# Designing a minibinder against a hemerythrin-like protein

How can a small helical protein complement a surface where opposite charges lie close together? The target, a hemerythrin-like domain-containing protein from a Deltaproteobacteria bacterium, presented this problem. Its site mixed arginines and aspartates with aromatic and aliphatic side chains, so a binder had to pair charges and cover nonpolar patches without stranding polar groups. All the structures and binding outcomes described here were computed, not measured.

Target sequence: MSTANEHNVSCSWRDLRFVDEIQNSEIDLLDSLIATLAANCYFDDYLVIDELLDRVERLMSQRFAKEEEKMRRGCYPLLQAHANDHQLALRRFMGAHQLWKRDRDPIQIRRFLERDYCDWYAMHLHYHDNPAHRYSPVTIN

Starting design: GIKLTEEEEDLLSELHKLRARILRHKEKGGGKPPEEDKKEFLKIFNKFSPKQQKKFLKVVKEKTKIFEKLLKEFKKEL

Folding the sequences together gives this model.
């Protein structure tokens, strides 16, 4: 992942609306975070970026736990693969947050969000969320 | 916001990492930056053309003109 065209890439969540309001809040925060990082390459106000990253992580963790519990109650056979992908995403996000704290590099964290996390989000929807929906929308919801 | 090329972003990213290293050195009570850090800062900044240097300085907000301040200090010591 990386090309001369990446400055025009739209994030995978941008035009999506979800039934889960936690997920809608999550993507609104992600858009705000990306816009803030893009508009100001030289921050002295690191606390705003730290707070936004913390909020996204909290909402991600809450949503993942809620989805996994529903899948567990519904006996979804692919729950473990789905949960493993959630854990990977959260660990990578927290790792990017740690690099932000170390380097205070707005370009590095913005690129993680727009490229690596955006790609994960699209792949997760396609390979994990869509199959779960097809299995049993009533049981999983 | 002001759009930067990917190459310009790479160079600016290197400057942010170097700034963070310099600040960590000061926080540990090290005083002035090591000579190698000063040389590395100028090496990276000088990879920008004069036009690119001016462009990057325009994207710095008033309170965050960190590159100008740091460059002035290093030029005084060189």
């Amino acid at each position: 992942m990386s090309t001369a065209n990446e400055h025009n890439v739209s994030c995978s969540w941008r035009d999506l609306r979800f039934v889960d309001e936690i997920q809608n809040s999550e993507i609104d925060l992600l858009d705000s975070l990306i816009a803030t990082l893009a508009a100001n390459c030289y921050f002295d106000d690191y606390l705003v970026i730290d707070e936004l990253l913390d909020r996204v992580e909290r909402l991600m963790s809450q949503r993942f736990a809620k989805e996994e519990e529903k899948m567990r109650r519904g006996c979804y056979p692919l729950l473990q693969a789905h949960a493993n992908d959630h854990q990977l995403a959260l660990r990578r996000f927290m790792g990017a947050h740690q690099l932000w704290k170390r380097d205070r590099d707005p370009i590095q964290i913005r690129r993680f969000l727009e490229r690596d996390y955006c790609d994960w989000y699209a792949m997760h929807l396609h390979y994990h969320d869509n199959p779960a929906h097809r299995y049993s929308p009533v049981t999983i919801n | 916001g002001i759009k930067l090329t990917e190459e310009e972003e790479d160079l600016l990213s290197e400057l942010h990492k170097l700034r963070a290293r310099i600040l960590r050195h000061k926080e540990k009570g090290g005083g002035k930056p090591p000579e190698e850090d000063k040389k590395e800062f100028l090496k990276i900044f000088n990879k920008f053309s004069p036009k690119q240097q001016k462009k990057f300085l325009k994207v710095v907000k008033e309170k965050t003109k960190i590159f100008e301040k740091l460059l002035k200090e290093f030029k005084k010591e060189l």

The 78-residue binder laid its first helix across the target stretch from R102 to R115, beside a target loop running from N40 to D44. Each trial altered the best design so far, called the reference. Replaced residues always belong to the binder, and their contact partners to the target.

## 1. K17->R

K17, in helix 1, lay against target D103 and formed a salt bridge with D105. Under K17->R, the predicted interface became neither stronger nor weaker, so lysine stayed. Arginine preserved both contacts and also packed against D105, suggesting that either positive side chain could serve this acidic patch.

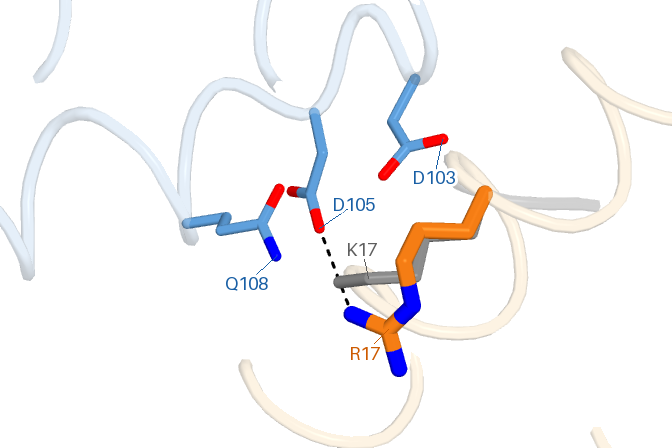
K17->R near target D103 and D105, with the old side chain gray, the new one orange and target residues blue. Dashes in these pictures mark polar contacts in a single prediction; the discussion ignores those that don't recur across predictions.

## 2. H16->R

H16, in helix 1, hydrogen-bonded to the backbone of target C41 and nestled against Y42, D105 and P106. With H16->R, the modelled hold on the target loosened sharply, and histidine stayed. No reliable binding arrangement emerged. A compact ring probably fitted between the two target segments better than a long, charged chain.

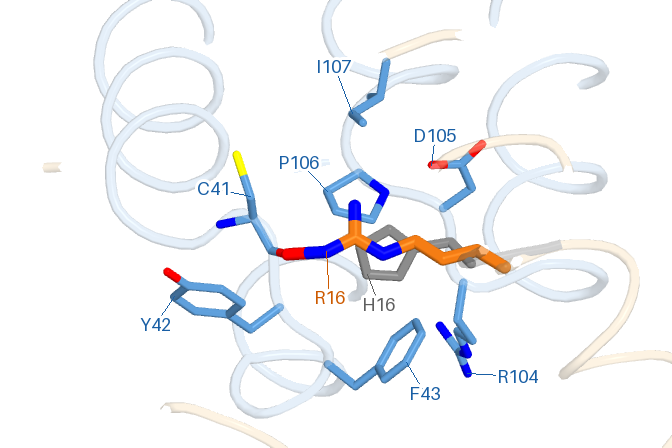
H16->R amid target C41, Y42, D105 and P106.

## 3. T64->S

T64, in the loop before helix 4, only grazed target D44. Swapped into the reference, T64->S boosted predicted binding, and the variant became the new reference. Serine hydrogen-bonded to D44. Removing threonine's methyl group may have let the hydroxyl turn toward the carboxylate.

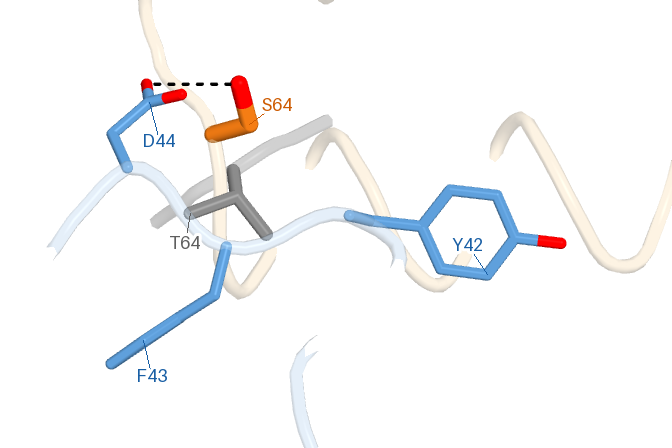
T64->S beside target Y42, F43 and D44.

## 4. I2->F and V59->P

I2, in the N-terminal loop, and V59, in helix 3, both rested against target Y42. The variant carrying I2->F and V59->P was predicted to be the weaker binder and was dropped. Neither new residue kept a steady contact. Lost packing around the tyrosine was a plausible cause, and proline may have disturbed the helix, but the two effects could not be separated.

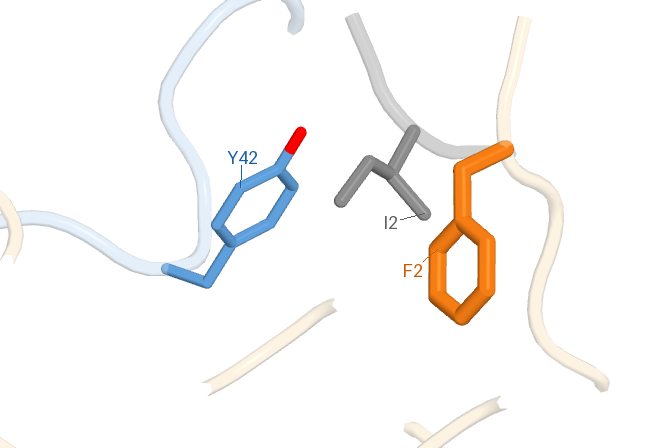
I2->F near target Y42.

## 5. L4->W and S64->N

Loop residue L4 brushed target Y42, while S64 hydrogen-bonded to D44. With L4->W and S64->N, the binder appeared in the prediction to bind about as tightly, so the reference stood.

W4 hydrogen-bonded to Y42, and N64 packed against that residue and bonded to its backbone. Binder R19 traded its D44 salt bridge for bonds to the backbone of D103 and R104, while binder H16 lost a bond to the R104 backbone. Gains and losses may have cancelled.

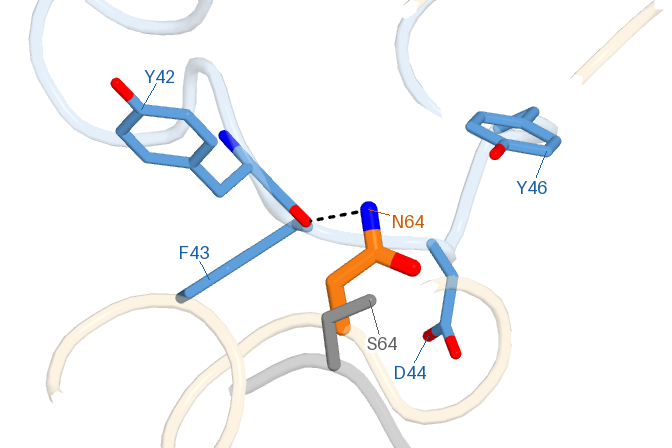
S64->N beside target Y42, F43, D44 and Y46.

## 6. E9->R

E9, in helix 1, leaned on target I107 and formed salt bridges with R110 and R111. Under E9->R, the predicted interface became far weaker, and glutamate was retained. The variant could not be placed with confidence. Reversing the charge likely turned attraction to both arginines into repulsion.

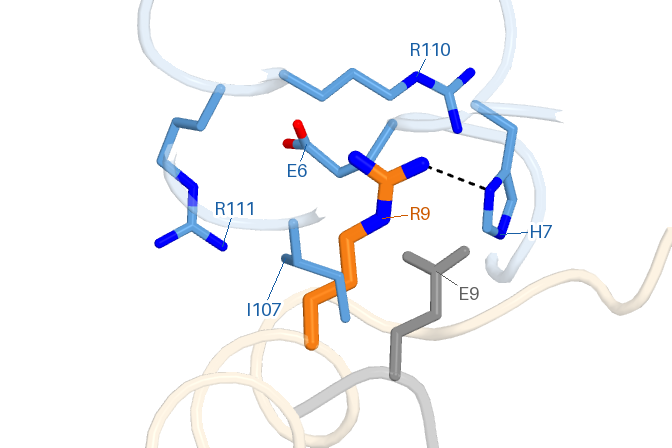
E9->R near target I107, R110 and R111.

## 7. R19->Y and I66->H

R19, in helix 1, paired with target D44 and hydrogen-bonded to Y46, while I66, in helix 4, packed against D44. With R19->Y and I66->H, the computed hold loosened, and neither was kept. Both rings settled against F43 instead, and binder S64 lost its D44 hydrogen bond. The new packing apparently did not repay the loss of several contacts around D44 and Y46.

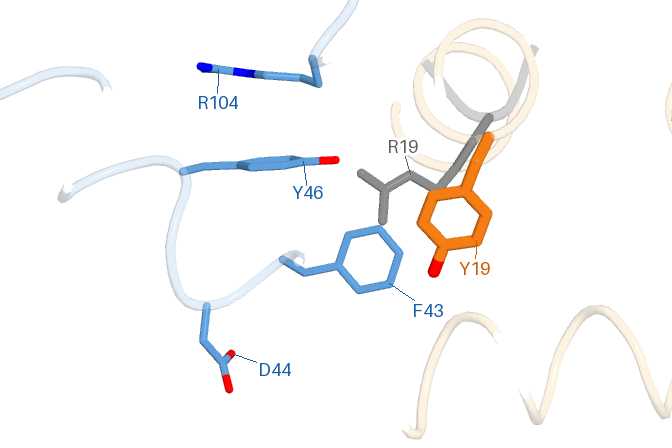
R19->Y near target F43, D44, Y46 and R104.

## 8. E6->R and L12->Y

In helix 1, E6 made a backbone hydrogen bond with target R111 and a salt bridge with R115, while L12 touched Y42 and I107. Together, E6->R and L12->Y impaired predicted binding and were discarded. R6 brought positive charge close to R111 and R115. Y12 kept Y42 but lost I107, and binder F56 left Y42. Repulsion, poorer nonpolar fit or both could have been responsible.

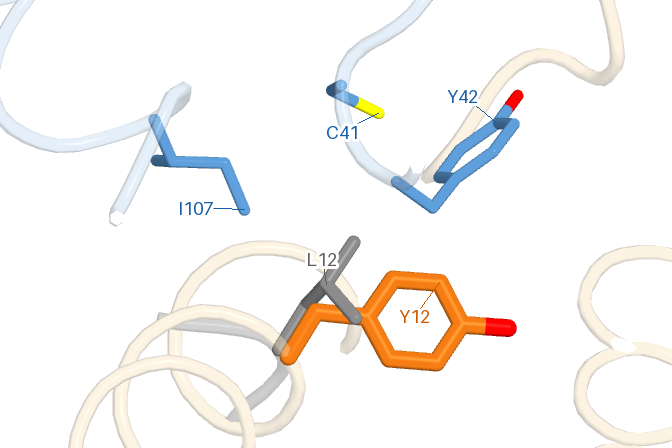
L12->Y beside target C41, Y42 and I107.

## 9. L4->V

L4 made only glancing contact with target Y42. The L4->V variant was computed to be neither stronger nor weaker, so leucine remained. Valine had no steady partner, suggesting that leucine's marginal contact contributed little.

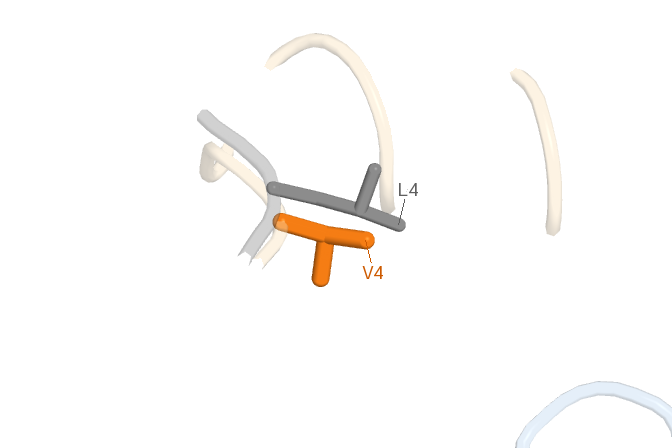
L4->V, with the old binder laid onto the new pose and no target residue close enough to draw.

## 10. S13->R

S13, in helix 1, hydrogen-bonded to target D105 and sat against I107. With S13->R, the binder was predicted to bind far less tightly, and serine stayed. The prediction gave no dependable pose. Although arginine can pair with aspartate, it probably lacked room here and would also have approached target R111.

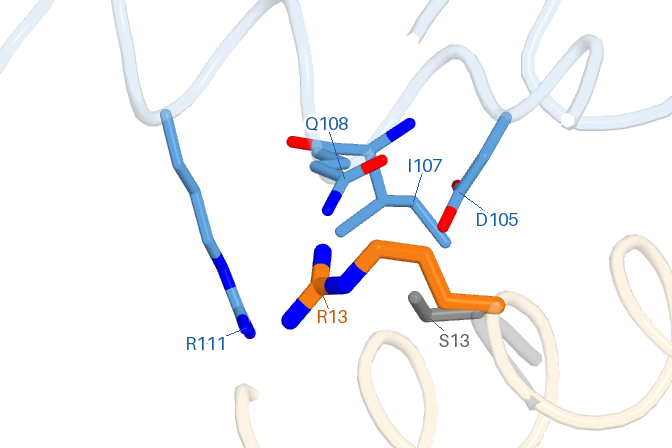
S13->R near target D105, I107, Q108 and R111, with the variant laid onto the earlier design's pose.

## 11. R19->K and L57->K

R19 linked target D44 and Y46, whereas L57, in helix 3, had no lasting target contact. Under R19->K and L57->K, the predicted interface became stronger, and both entered the reference.

K19 kept the Y46 hydrogen bond but not the D44 salt bridge, K57 made no steady contact, and binder H16 gained packing against Y42. These contacts did not clearly explain the gain, and neither replacement could be credited alone.

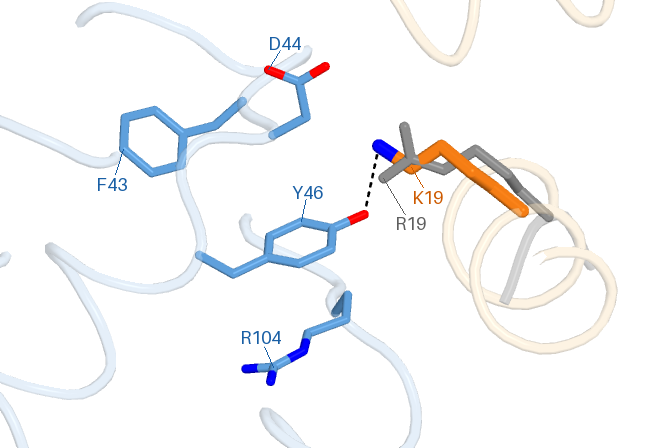
R19->K near target F43, D44, Y46 and R104.

## 12. E9->T and L23->W

E9 bridged target R110 and R111 and touched I107, while L23, further along helix 1, skimmed Y46. With E9->T and L23->W, the modelled hold loosened, so the reference was unchanged. T9 retained I107 but lost both salt bridges, and W23 found no steady partner. Binder E6 also lost its backbone bond with R111. The missing negative charge was a likely cause, although tryptophan may have contributed.

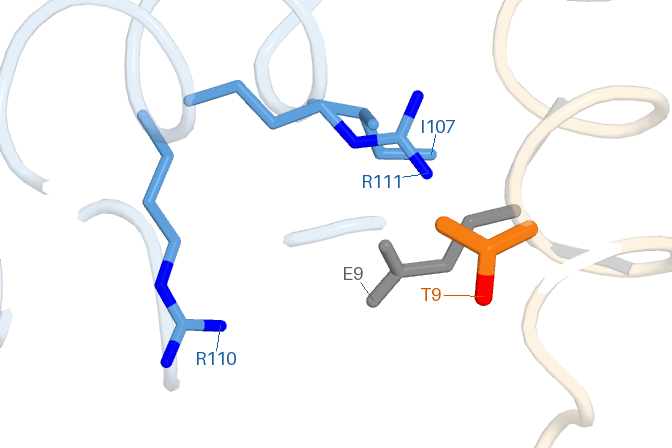
E9->T near target I107, R110 and R111.

## 13. V59->L

V59 packed against target Y42 from helix 3. Swapped into the reference, V59->L did not appreciably alter predicted binding and was not adopted. Leucine maintained that packing, while binder K63 gained contact with F43 and binder L12 lost C41. Either aliphatic side chain seemed adequate beside the tyrosine.

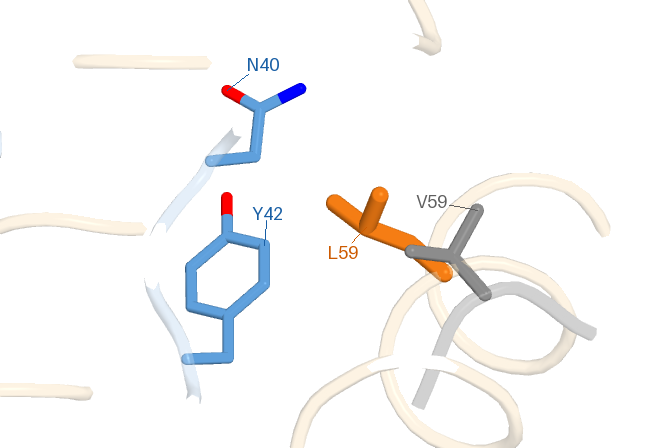
V59->L near target N40 and Y42, with the old binder laid onto the new pose.

## 14. K28->A and K65->P

K28, in helix 1, had no consistent target partner, and K65, in helix 4, made a backbone hydrogen bond with target D44. The variant with K28->A and K65->P was predicted to be neither stronger nor weaker and was set aside. A28 stayed clear of the target. P65, lacking an amide hydrogen, merely brushed D44, and binder K63 lost contact with N40. The backbone bond thus seemed dispensable in this pairing.

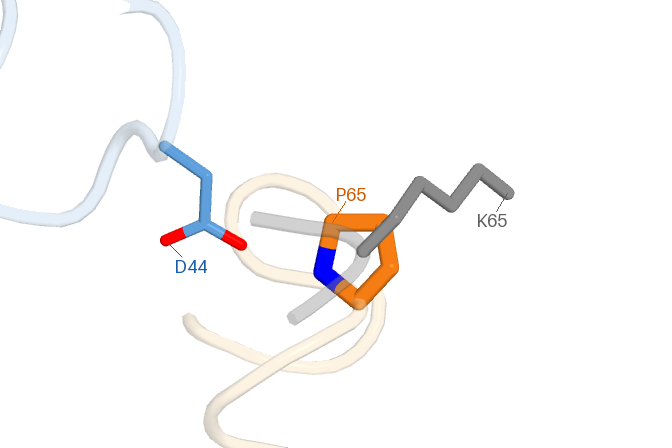
K65->P beside target D44.

## 15. E9->K and R24->Y

E9 paired with target R110 and R111, and R24, in helix 1, hydrogen-bonded to the backbone of R102. With E9->K and R24->Y, the binder appeared in the prediction to bind much less tightly, and both were rejected. No convincing complex formed. Lysine probably repelled the arginines, consistent with trial 6, but the tyrosine's share remained unknown.

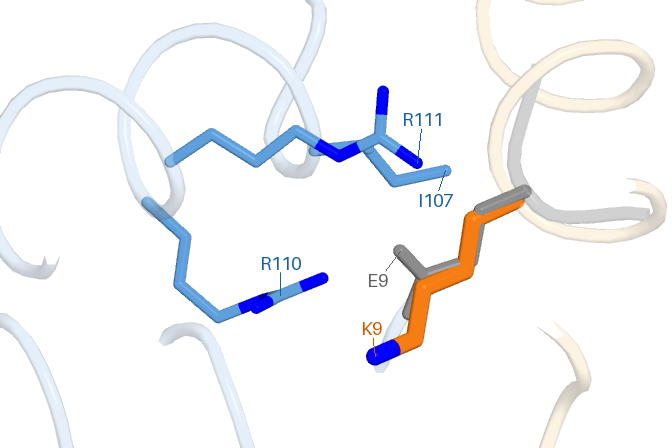
E9->K near target I107, R110 and R111, with the variant laid onto the earlier design's pose.

## 16. R24->Y and S64->E

R24 bonded to the target R102 backbone, while S64 touched Y42 and hydrogen-bonded to D44. Under R24->Y and S64->E, the predicted interface became far weaker, so the reference stood.

Neither new residue held a steady contact. Binder H16 lost its C41 bond, F56 and V59 left Y42, and K19 and V60 met F43. Repulsion between glutamate and D44, loss of the R24 bond or both may have shifted the binder.

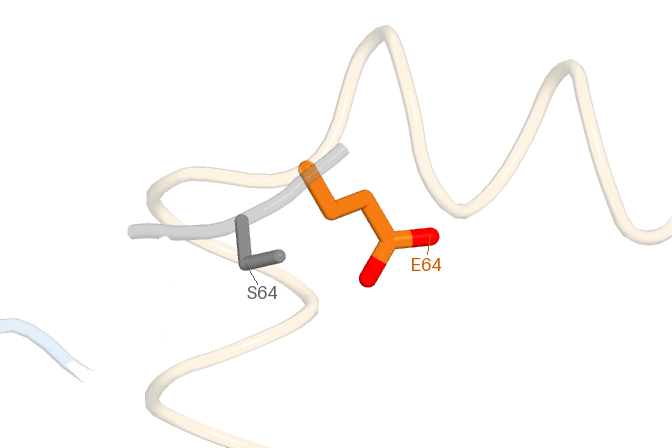
S64->E, with the old binder laid onto the new pose and no target residue close enough to draw.

## What the predictions favored

The best design came from trial 11 and carried T64->S, R19->K and L57->K. Its interface was confidently modelled, and its predicted binding far exceeded that of the start.

Final design: GIKLTEEEEDLLSELHKLKARILRHKEKGGGKPPEEDKKEFLKIFNKFSPKQQKKFKKVVKEKSKIFEKLLKEFKKEL

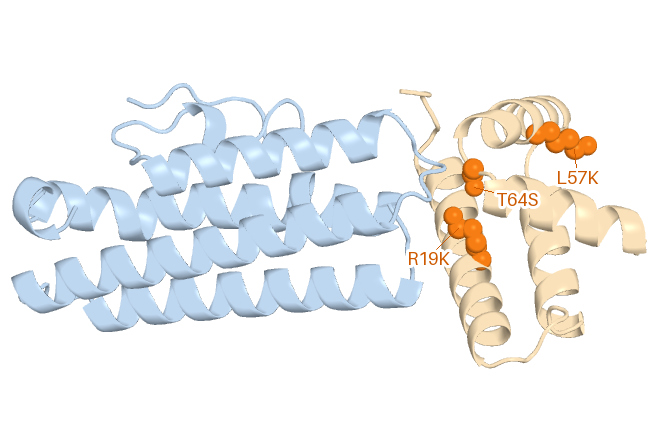
The final complex, with the target pale blue, the binder pale orange and side chains that differ from the start as orange spheres.

Along helix 1, the predictions favored acidic E6, E9 and D10 facing target R110, R111 and R115, with the clearest evidence at position 9. They favored small, polar S13 and compact H16 near target D105, and accepted lysine or arginine at 17. The best design also used binder K19 to reach Y46 and R24 to reach the R102 backbone.

At the target loop, the favored arrangement surrounded Y42 with nonpolar binder residues L12, F56, V59 and V60, and offered D44 a serine hydroxyl at 64 and backbone bonds from K65 and I66.

The predictions argued most directly against positive charge at 9 and arginine at 13 or 16. Paired replacements also cautioned, less conclusively, against arginine at 6, tyrosine at 12, 19 or 24, proline at 59 and glutamate at 64.